# Reading the interface between a minibinder and a PEGA domain

A lysine stood out on one strand of this target, offering a partner three things at once: a backbone for strand pairing, a hydrocarbon stem to lean on and a positive tip. The target was a PEGA domain-containing protein from Pseudomonadota, possibly one domain of it, and the binder was an 83-residue miniprotein.

Target sequence: MEFVIVSYPARRPVYVDGDLCGYTNEVLQMDAGTHKFTLAPPEDCDPICCEVMVKGTTVLLPMKVAFIKKW

Starting binder: GSKKLELEIWVLPIPFKSKGKERTKGFPFLGPAGLSDEELAEIRKEFESIIDDVSEEEMDKRAEKFFDRFQKKAEEALKKANQ

Computed backbone of the complex, before any changes:
């Protein structure tokens, strides 16, 4: 069980491997392994998609995946 | 005053090309909490060029080496924070 926070300046649905997982700036839970992170449209963020090997996290040490708003 | 150093696992998005297709691989590293955009940009400097003609396996290897570079610094910072 791994813990991830997807950081973004707005509350946006977060998809992990194409499945809705939760929202930005909230703690998300997922299995260990390589996951593909995207935000719900519009595609105003950078990166559009990020592939991350998720492992080694705890509730106190989550992995922070940052998306930047471009417009 | 002294502040307890908090650490976070950050993921640095690194673009690369594999077989002419652009992809982004997240490079995790252990760093201080609250890194600014300026600090992250400094860390990204070694990746300022698009990494081309690289397999996914090679990118995984580079990500692991990148993480290892920060591990000693993070452990030392944690020891200082717990003094």
């Amino acid at each position: 069980m791994e813990f991830v926070i997807v950081s973004y300046p707005a509350r946006r649905p977060v998809y992990v491997d194409g499945d809705l997982c939760g929202y930005t700036n909230e703690v998300l839970q997922m299995d260990a392994g390589t996951h593909k992170f995207t935000l719900a449209p519009p595609e105003d963020c950078d990166p559009i998609c990020c592939e991350v090997m998720v492992k080694g996290t705890t509730v106190l040490l989550p992995m922070k995946v940052a998306f930047i708003k471009k417009w | 005053g002294s502040k307890k150093l908090e650490l976070e696992i950050w993921v640095l998005p690194i673009p690369f090309k594999s077989k002419g297709k652009e992809r982004t691989k997240g490079f995790p590293f252990l760093g201080p909490a609250g890194l600014s955009d300026e600090e992250l940009a400094e860390i990204r400097k070694e990746f300022e060029s698009i990494i081309d003609d690289v397999s996914e396996e090679e990118m995984d290897k580079r990500a692991e080496k990148f993480f290892d570079r920060f591990q000693k610094k993070a452990e030392e910072a944690l020891k200082k924070a717990n003094q």

All structures and outcomes here were predicted by computer from a modelled interface, not measured.

At the start, the binder's first strand paired with that lysine, target Lys64, and its second with target Glu51. Binder Glu8 and Arg23 formed salt bridges to these residues, respectively. Each candidate carried substitutions in the binder and was compared with the parent, the best design up to then.

## 1. I9L and E56W

With I9L and E56W, the candidate scored below the parent. On the first strand, binder Ile9 had rested against target Leu61 and Met63. Leucine kept Met63 and the backbone hydrogen bond to target Lys64 but lost Leu61. In the second helix, Trp56 removed a negative charge near target Glu51 yet found no lasting contact. Losing packing without compensation may explain the drop.

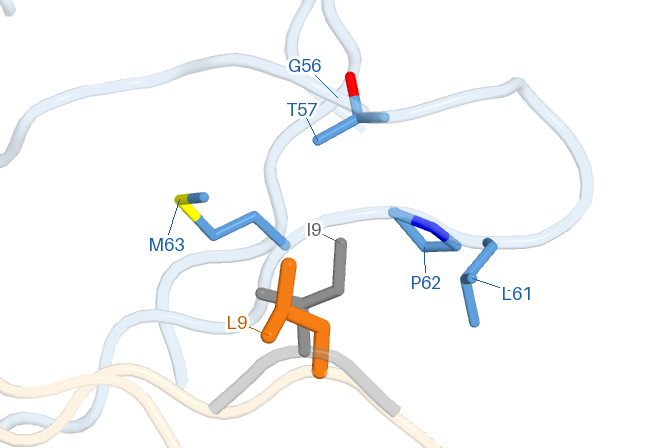
I9L near target Leu61 and Met63, with the old side chain gray, the new one orange and target residues blue. Each close-up shows one of several predicted models, with close polar atoms joined by dashes; the text goes by what most predictions agree on, which may be fewer bonds.

## 2. I9T and R23Y

I9T with R23Y was predicted to be severely damaging. The complex could not be modelled reliably, so only the old contacts offered clues. Threonine is shorter and more polar than the Ile9 that had met target Leu61 and Met63, while tyrosine cannot reproduce binder Arg23's salt bridge to target Glu51.

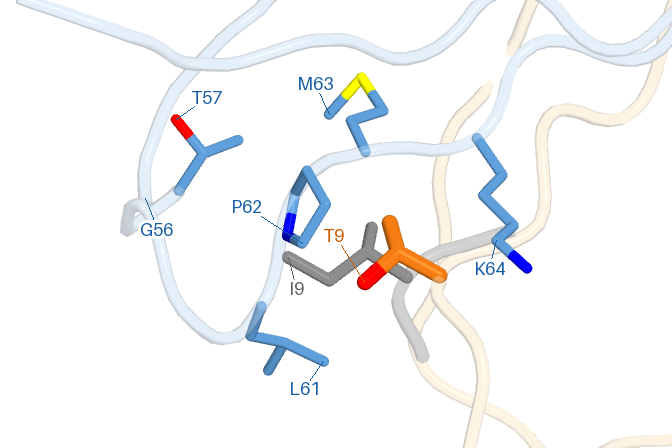
I9T beside target Leu61, Met63 and Lys64.

## 3. P13D and L30F

The candidate bearing P13D and L30F scored far below the parent, and its placement was uncertain. Binder Pro13 had lain against target Pro47, and binder Leu30 against target Leu61. A charge at the first nonpolar contact, or a bulkier ring at the second, could have disturbed the fit.

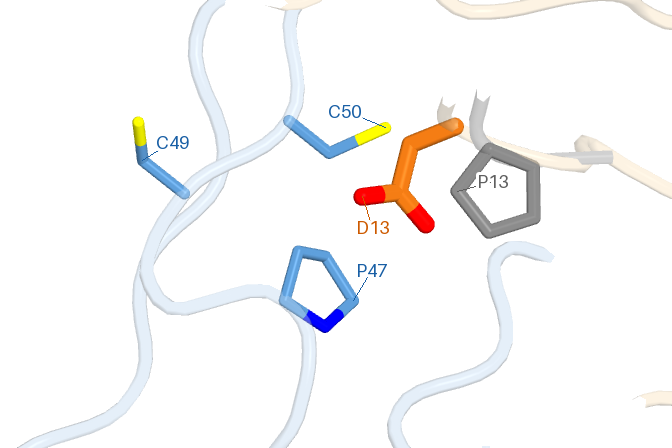
P13D with target Pro47, Cys49 and Cys50.

## 4. L7K and P28V

Together, L7K and P28V were predicted to be very damaging, leaving no trustworthy arrangement. Binder Leu7, in a loop, had only grazed target Leu61, whereas second-strand Pro28 had sat against target Met63. Valine remains nonpolar but lacks proline's backbone constraint, which may have mattered, as may the new charge at position 7.

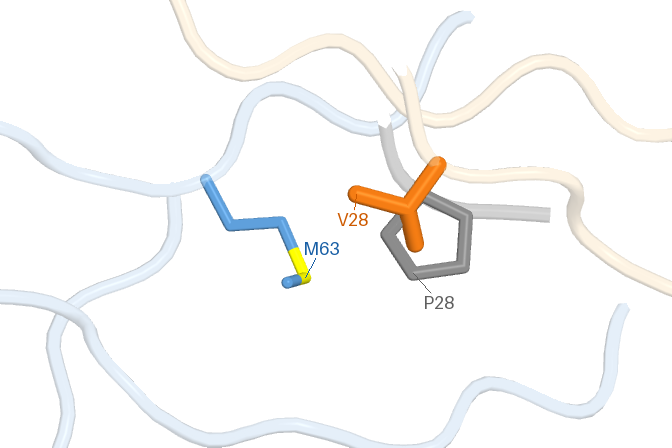
P28V next to target Met63.

## 5. G34D and D37Q

G34D and D37Q lifted the candidate above the parent and were carried forward. Binder loop position 34 stayed clear of the target. In the first helix, Asp37 had also been unengaged, but Gln37 reached target Pro9 and Ile68 and hydrogen-bonded to the backbone of Phe67 and Lys69. Glutamine is longer than aspartate and can donate hydrogen bonds, making it the likelier contributor, although it was not tested alone.

Elsewhere, binder Trp10 and Val11 engaged target Ala66, and Pro13 met target Cys50. Binder Val11 gave up its packing against target Lys64, and Leu30 left target Leu61.

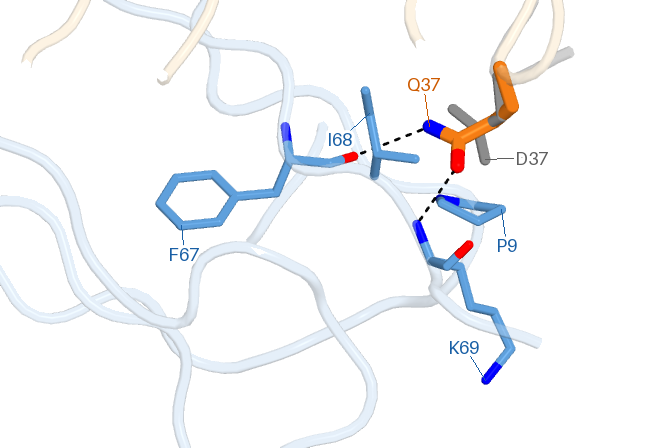
D37Q among target Pro9, Phe67, Ile68 and Lys69, with the old binder laid onto the new pose.

## 6. G26Y

On its own, G26Y scored far below the parent. Binder Gly26 had joined the second strand to target Glu51 through a backbone hydrogen bond, and with tyrosine there, no dependable complex emerged. The pairing probably needed the clearance or backbone freedom that glycine provides.

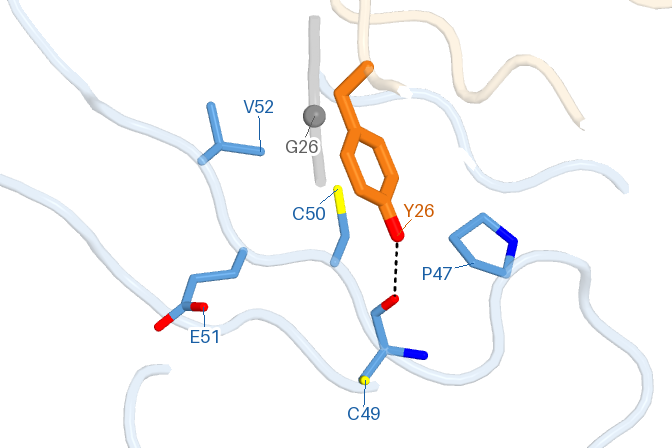
G26Y alongside target Cys50, Glu51 and Val52.

## 7. I9R and E64K

The pair I9R and E64K was predicted to be advantageous, and this candidate became the parent. Arg9 preserved isoleucine's contact with target Met63 and its backbone bond to target Lys64. It no longer met Leu61 in this model, but hydrogen-bonded to the backbone of target Lys55 and Gly56. Arginine plausibly suited the spot because its stem can cover a nonpolar surface while its tip reaches loop carbonyls.

The binder's own position 64, in the second helix, had no persistent contact before or after. Binder Pro13 gained target Phe67, while Arg44 lost its salt bridge to target Asp46.

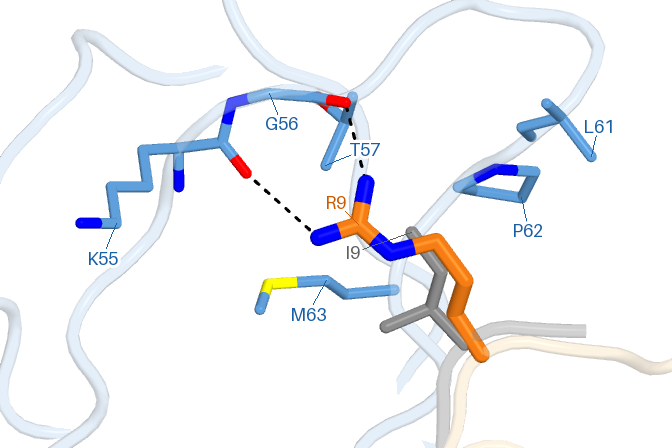
I9R with target Lys55, Gly56, Leu61 and Met63.

## 8. L12V and R44G

Combining L12V with R44G put the candidate far below the parent, without a credible docked structure. Binder Leu12 had merely brushed target Ala66 and Ile68. First-helix Arg44 had leaned on Ile68 and hydrogen-bonded to the target's Asp46 backbone. Glycine removes that side chain and tends to destabilize helices, so it was the stronger suspect.

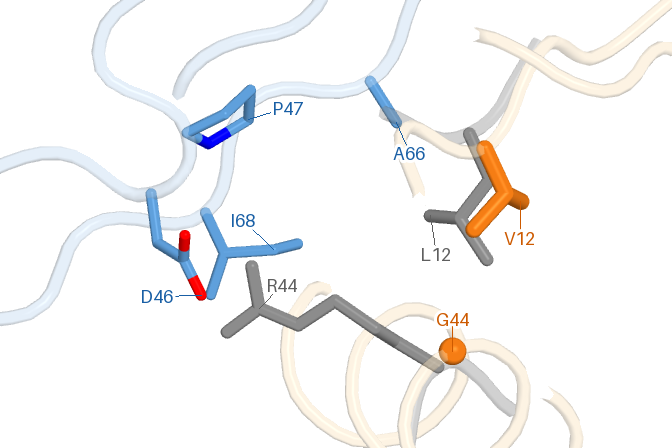
R44G and L12V near target Asp46, Pro47, Ala66 and Ile68.

## 9. E8D and L40V

E8D plus L40V was predicted to be strongly damaging. Binder Asp8 retained glutamate's salt bridge to target Lys64. In the first helix, Leu40 had spanned target Ala66 and Ile68, but the shorter valine reached only Ile68. Binder Arg44 also left Ile68, though it regained its bridge to target Asp46. Looser helix packing may have contributed.

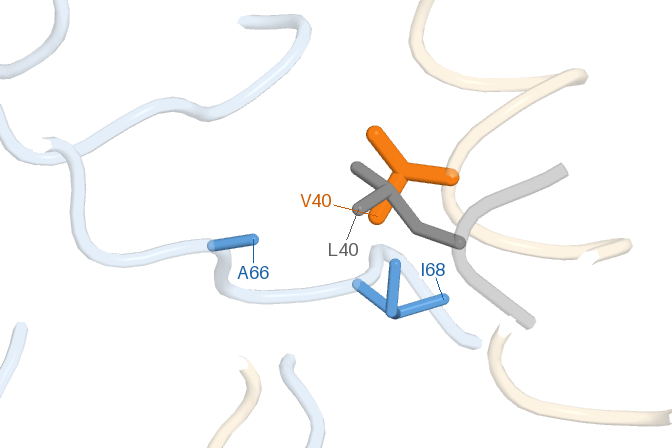
L40V facing target Ala66 and Ile68.

## 10. T24V

T24V was predicted to be tolerated, scoring level with the parent, which was retained. Like threonine, valine at this second-strand position lay against target Pro47, Cys49 and Cys50 and kept the backbone bond to Glu51. The two side chains have similar shapes, so the hydroxyl appeared dispensable.

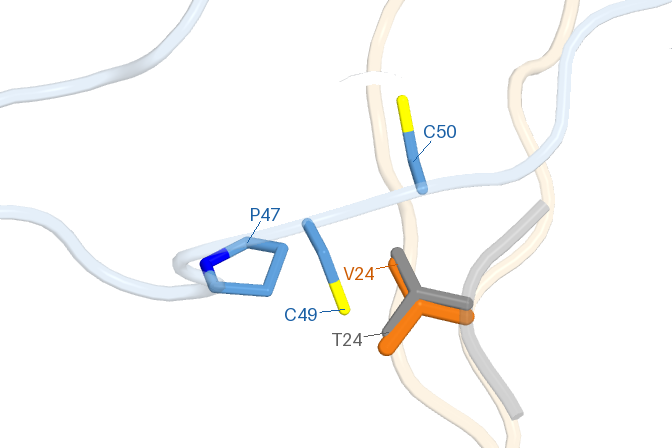
T24V against target Pro47, Cys49 and Cys50.

## 11. P13R and G26L

A candidate with P13R and G26L scored far below the parent and could not be placed with confidence. Binder Pro13 had nestled among target Pro47, Cys50, Ala66 and Phe67, an unlikely home for a long, charged side chain. Leucine, like tyrosine earlier, added bulk where binder Gly26 had paired with target Glu51.

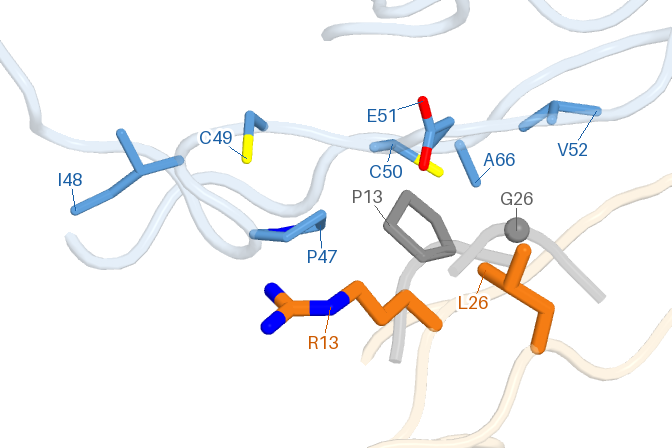
P13R and G26L near target Pro47, Cys50, Glu51 and Ala66.

## 12. R9E and P13E

R9E with P13E was predicted to be highly damaging. Binder Glu9 still met target Met63 and Lys64 but lost the bonds to the Lys55 and Gly56 backbone, as expected for a carboxylate that cannot donate to carbonyls. Binder Glu13 kept target Pro47 and Cys50 and bonded to the Glu51 backbone, but lost Ala66 and Phe67. Binder Thr24 also shed its packing, so the harm may have spread across both strands.

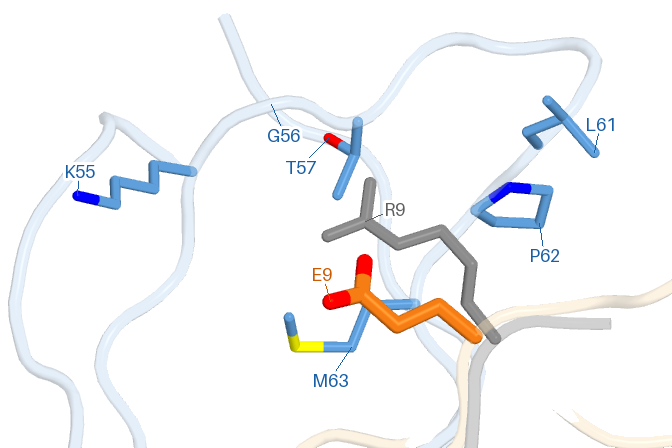
R9E near target Lys55, Gly56 and Met63.

## 13. F70V

F70V alone scored above the parent and was kept. Neither phenylalanine nor valine at this second-helix position had a lasting contact with the target, so the contacts did not explain the gain. An effect on the binder's own packing was possible.

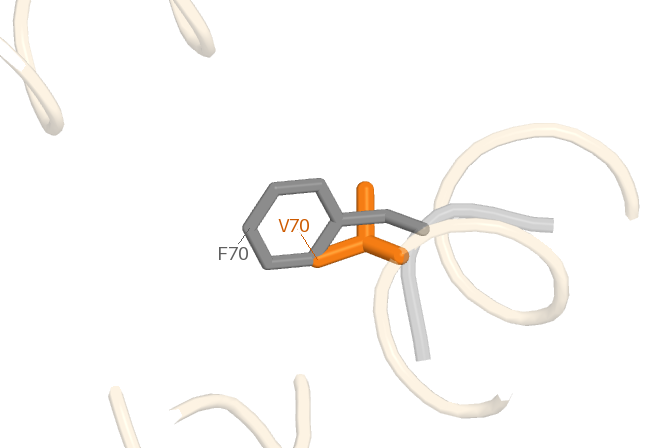
F70V, with no target residue close enough to be drawn.

## 14. E8K and K25R

E8K and K25R were jointly predicted to be damaging. Binder Lys8 only skimmed target Leu60, Leu61 and Lys64, replacing a salt bridge with like charges, a plausible cause. On the second strand, Arg25 lost lysine's faint contact with target Cys50 and Glu51. Binder Arg23's bridge to Glu51 also disappeared.

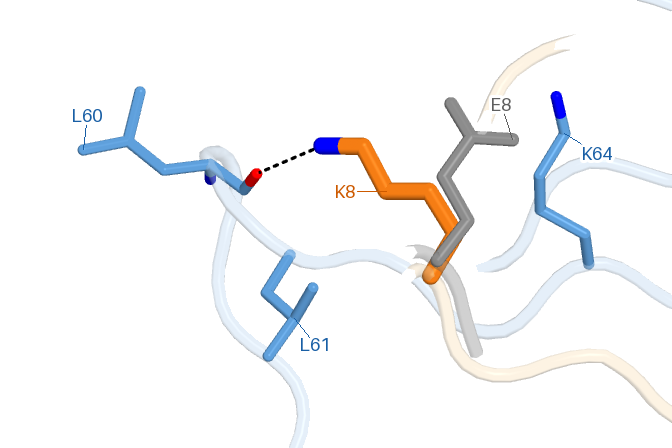
E8K beside target Leu60, Leu61 and Lys64.

## 15. E8D and D53E

Paired with D53E, E8D scored below the parent. Binder Asp8 again bridged to target Lys64, now also lying against it, while binder loop position 53 remained unengaged. Binder Pro13 lost target Phe67, as in the earlier E8D candidate. Glutamate's extra length may position the strand better, though neither candidate isolated it.

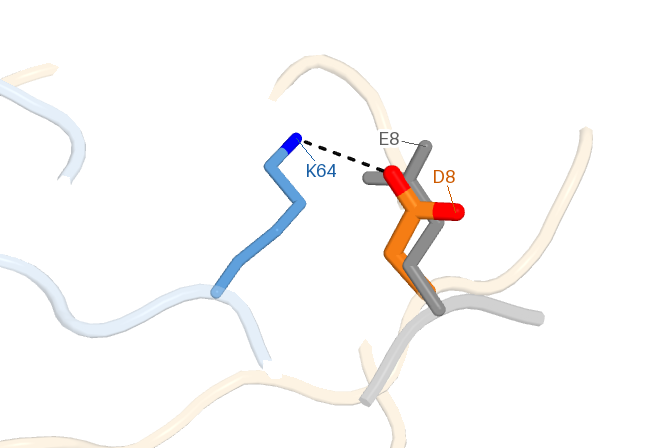
E8D with target Lys64.

## 16. G1S

G1S scored about the same as the parent and was not adopted. The binder's first residue formed no stable contact as either glycine or serine, consistent with a free chain end.

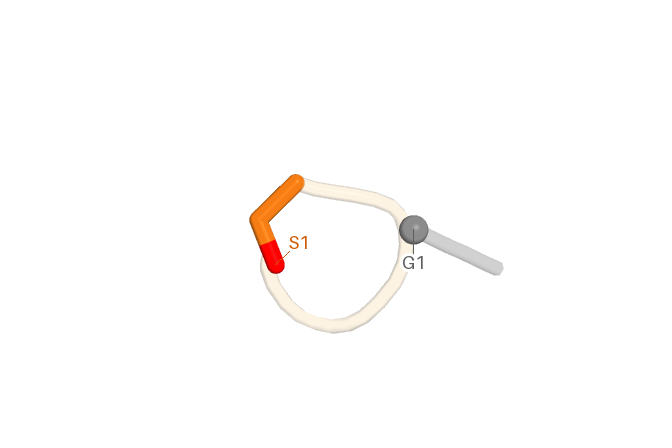
G1S, with the old binder laid onto the new pose and no target residue near enough to be drawn.

## 17. K25Q and R44M

K25Q with R44M was predicted to be tolerated, and the parent stayed. Binder Gln25 grazed target Cys50 and Glu51 as lysine had. Met44 lost arginine's bond to the target's Asp46 backbone but kept Ile68 and added Pro47. Set beside the glycine candidate, this suggested that a long side chain mattered more here than charge.

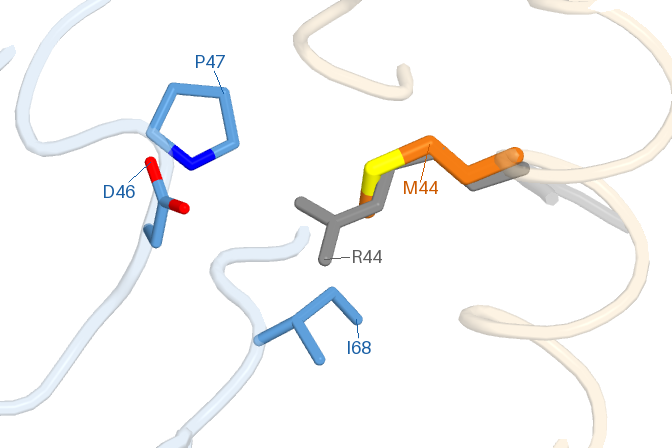
R44M among target Asp46, Pro47 and Ile68.

## The resulting design and what the target wants

The best design was candidate 13, carrying I9R, G34D, D37Q, E64K and F70V. It scored far above the start, with a confidently predicted interface.

Final binder: GSKKLELERWVLPIPFKSKGKERTKGFPFLGPADLSQEELAEIRKEFESIIDDVSEEEMDKRAKKFFDRVQKKAEEALKKANQ

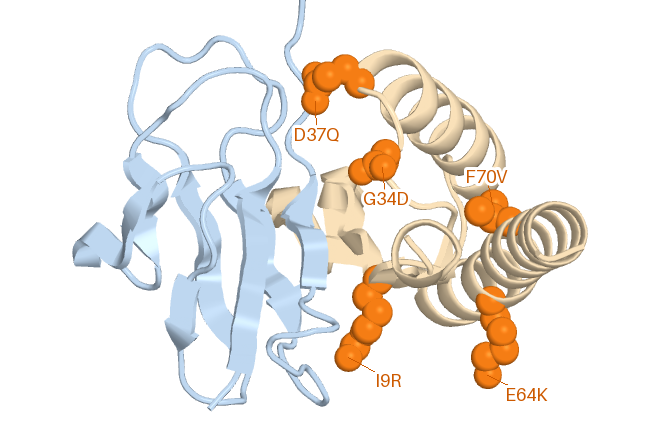
The whole final complex, with the target pale blue, the binder pale orange and side chains that differ from the start as orange spheres.

The predictions favored a binder that paired its backbone with two target strands, using Arg9 and Val11 against target Lys64 and Ala66, and Thr24 and Gly26 against target Glu51. Binder Glu8 and Arg23 supplied the charges complementary to target Lys64 and Glu51. Position 9 did best with arginine, which in the final model covered target Leu61 and Met63 while bonding to the loop beyond. Binder Trp10, Val11 and Pro13 provided nonpolar packing, and position 24 accepted threonine or valine.

On the first helix, the predictions favored glutamine at 37 to reach the target backbone, with leucine at 40 and a long arginine or methionine at 44 against target Ile68.

The clearest thing to avoid was bulk at binder position 26. Charge at 13, a positive or shortened side chain at 8, an acid at 9 and smaller residues at 40 or 44 also appeared unfavorable, though each was tested only alongside another substitution.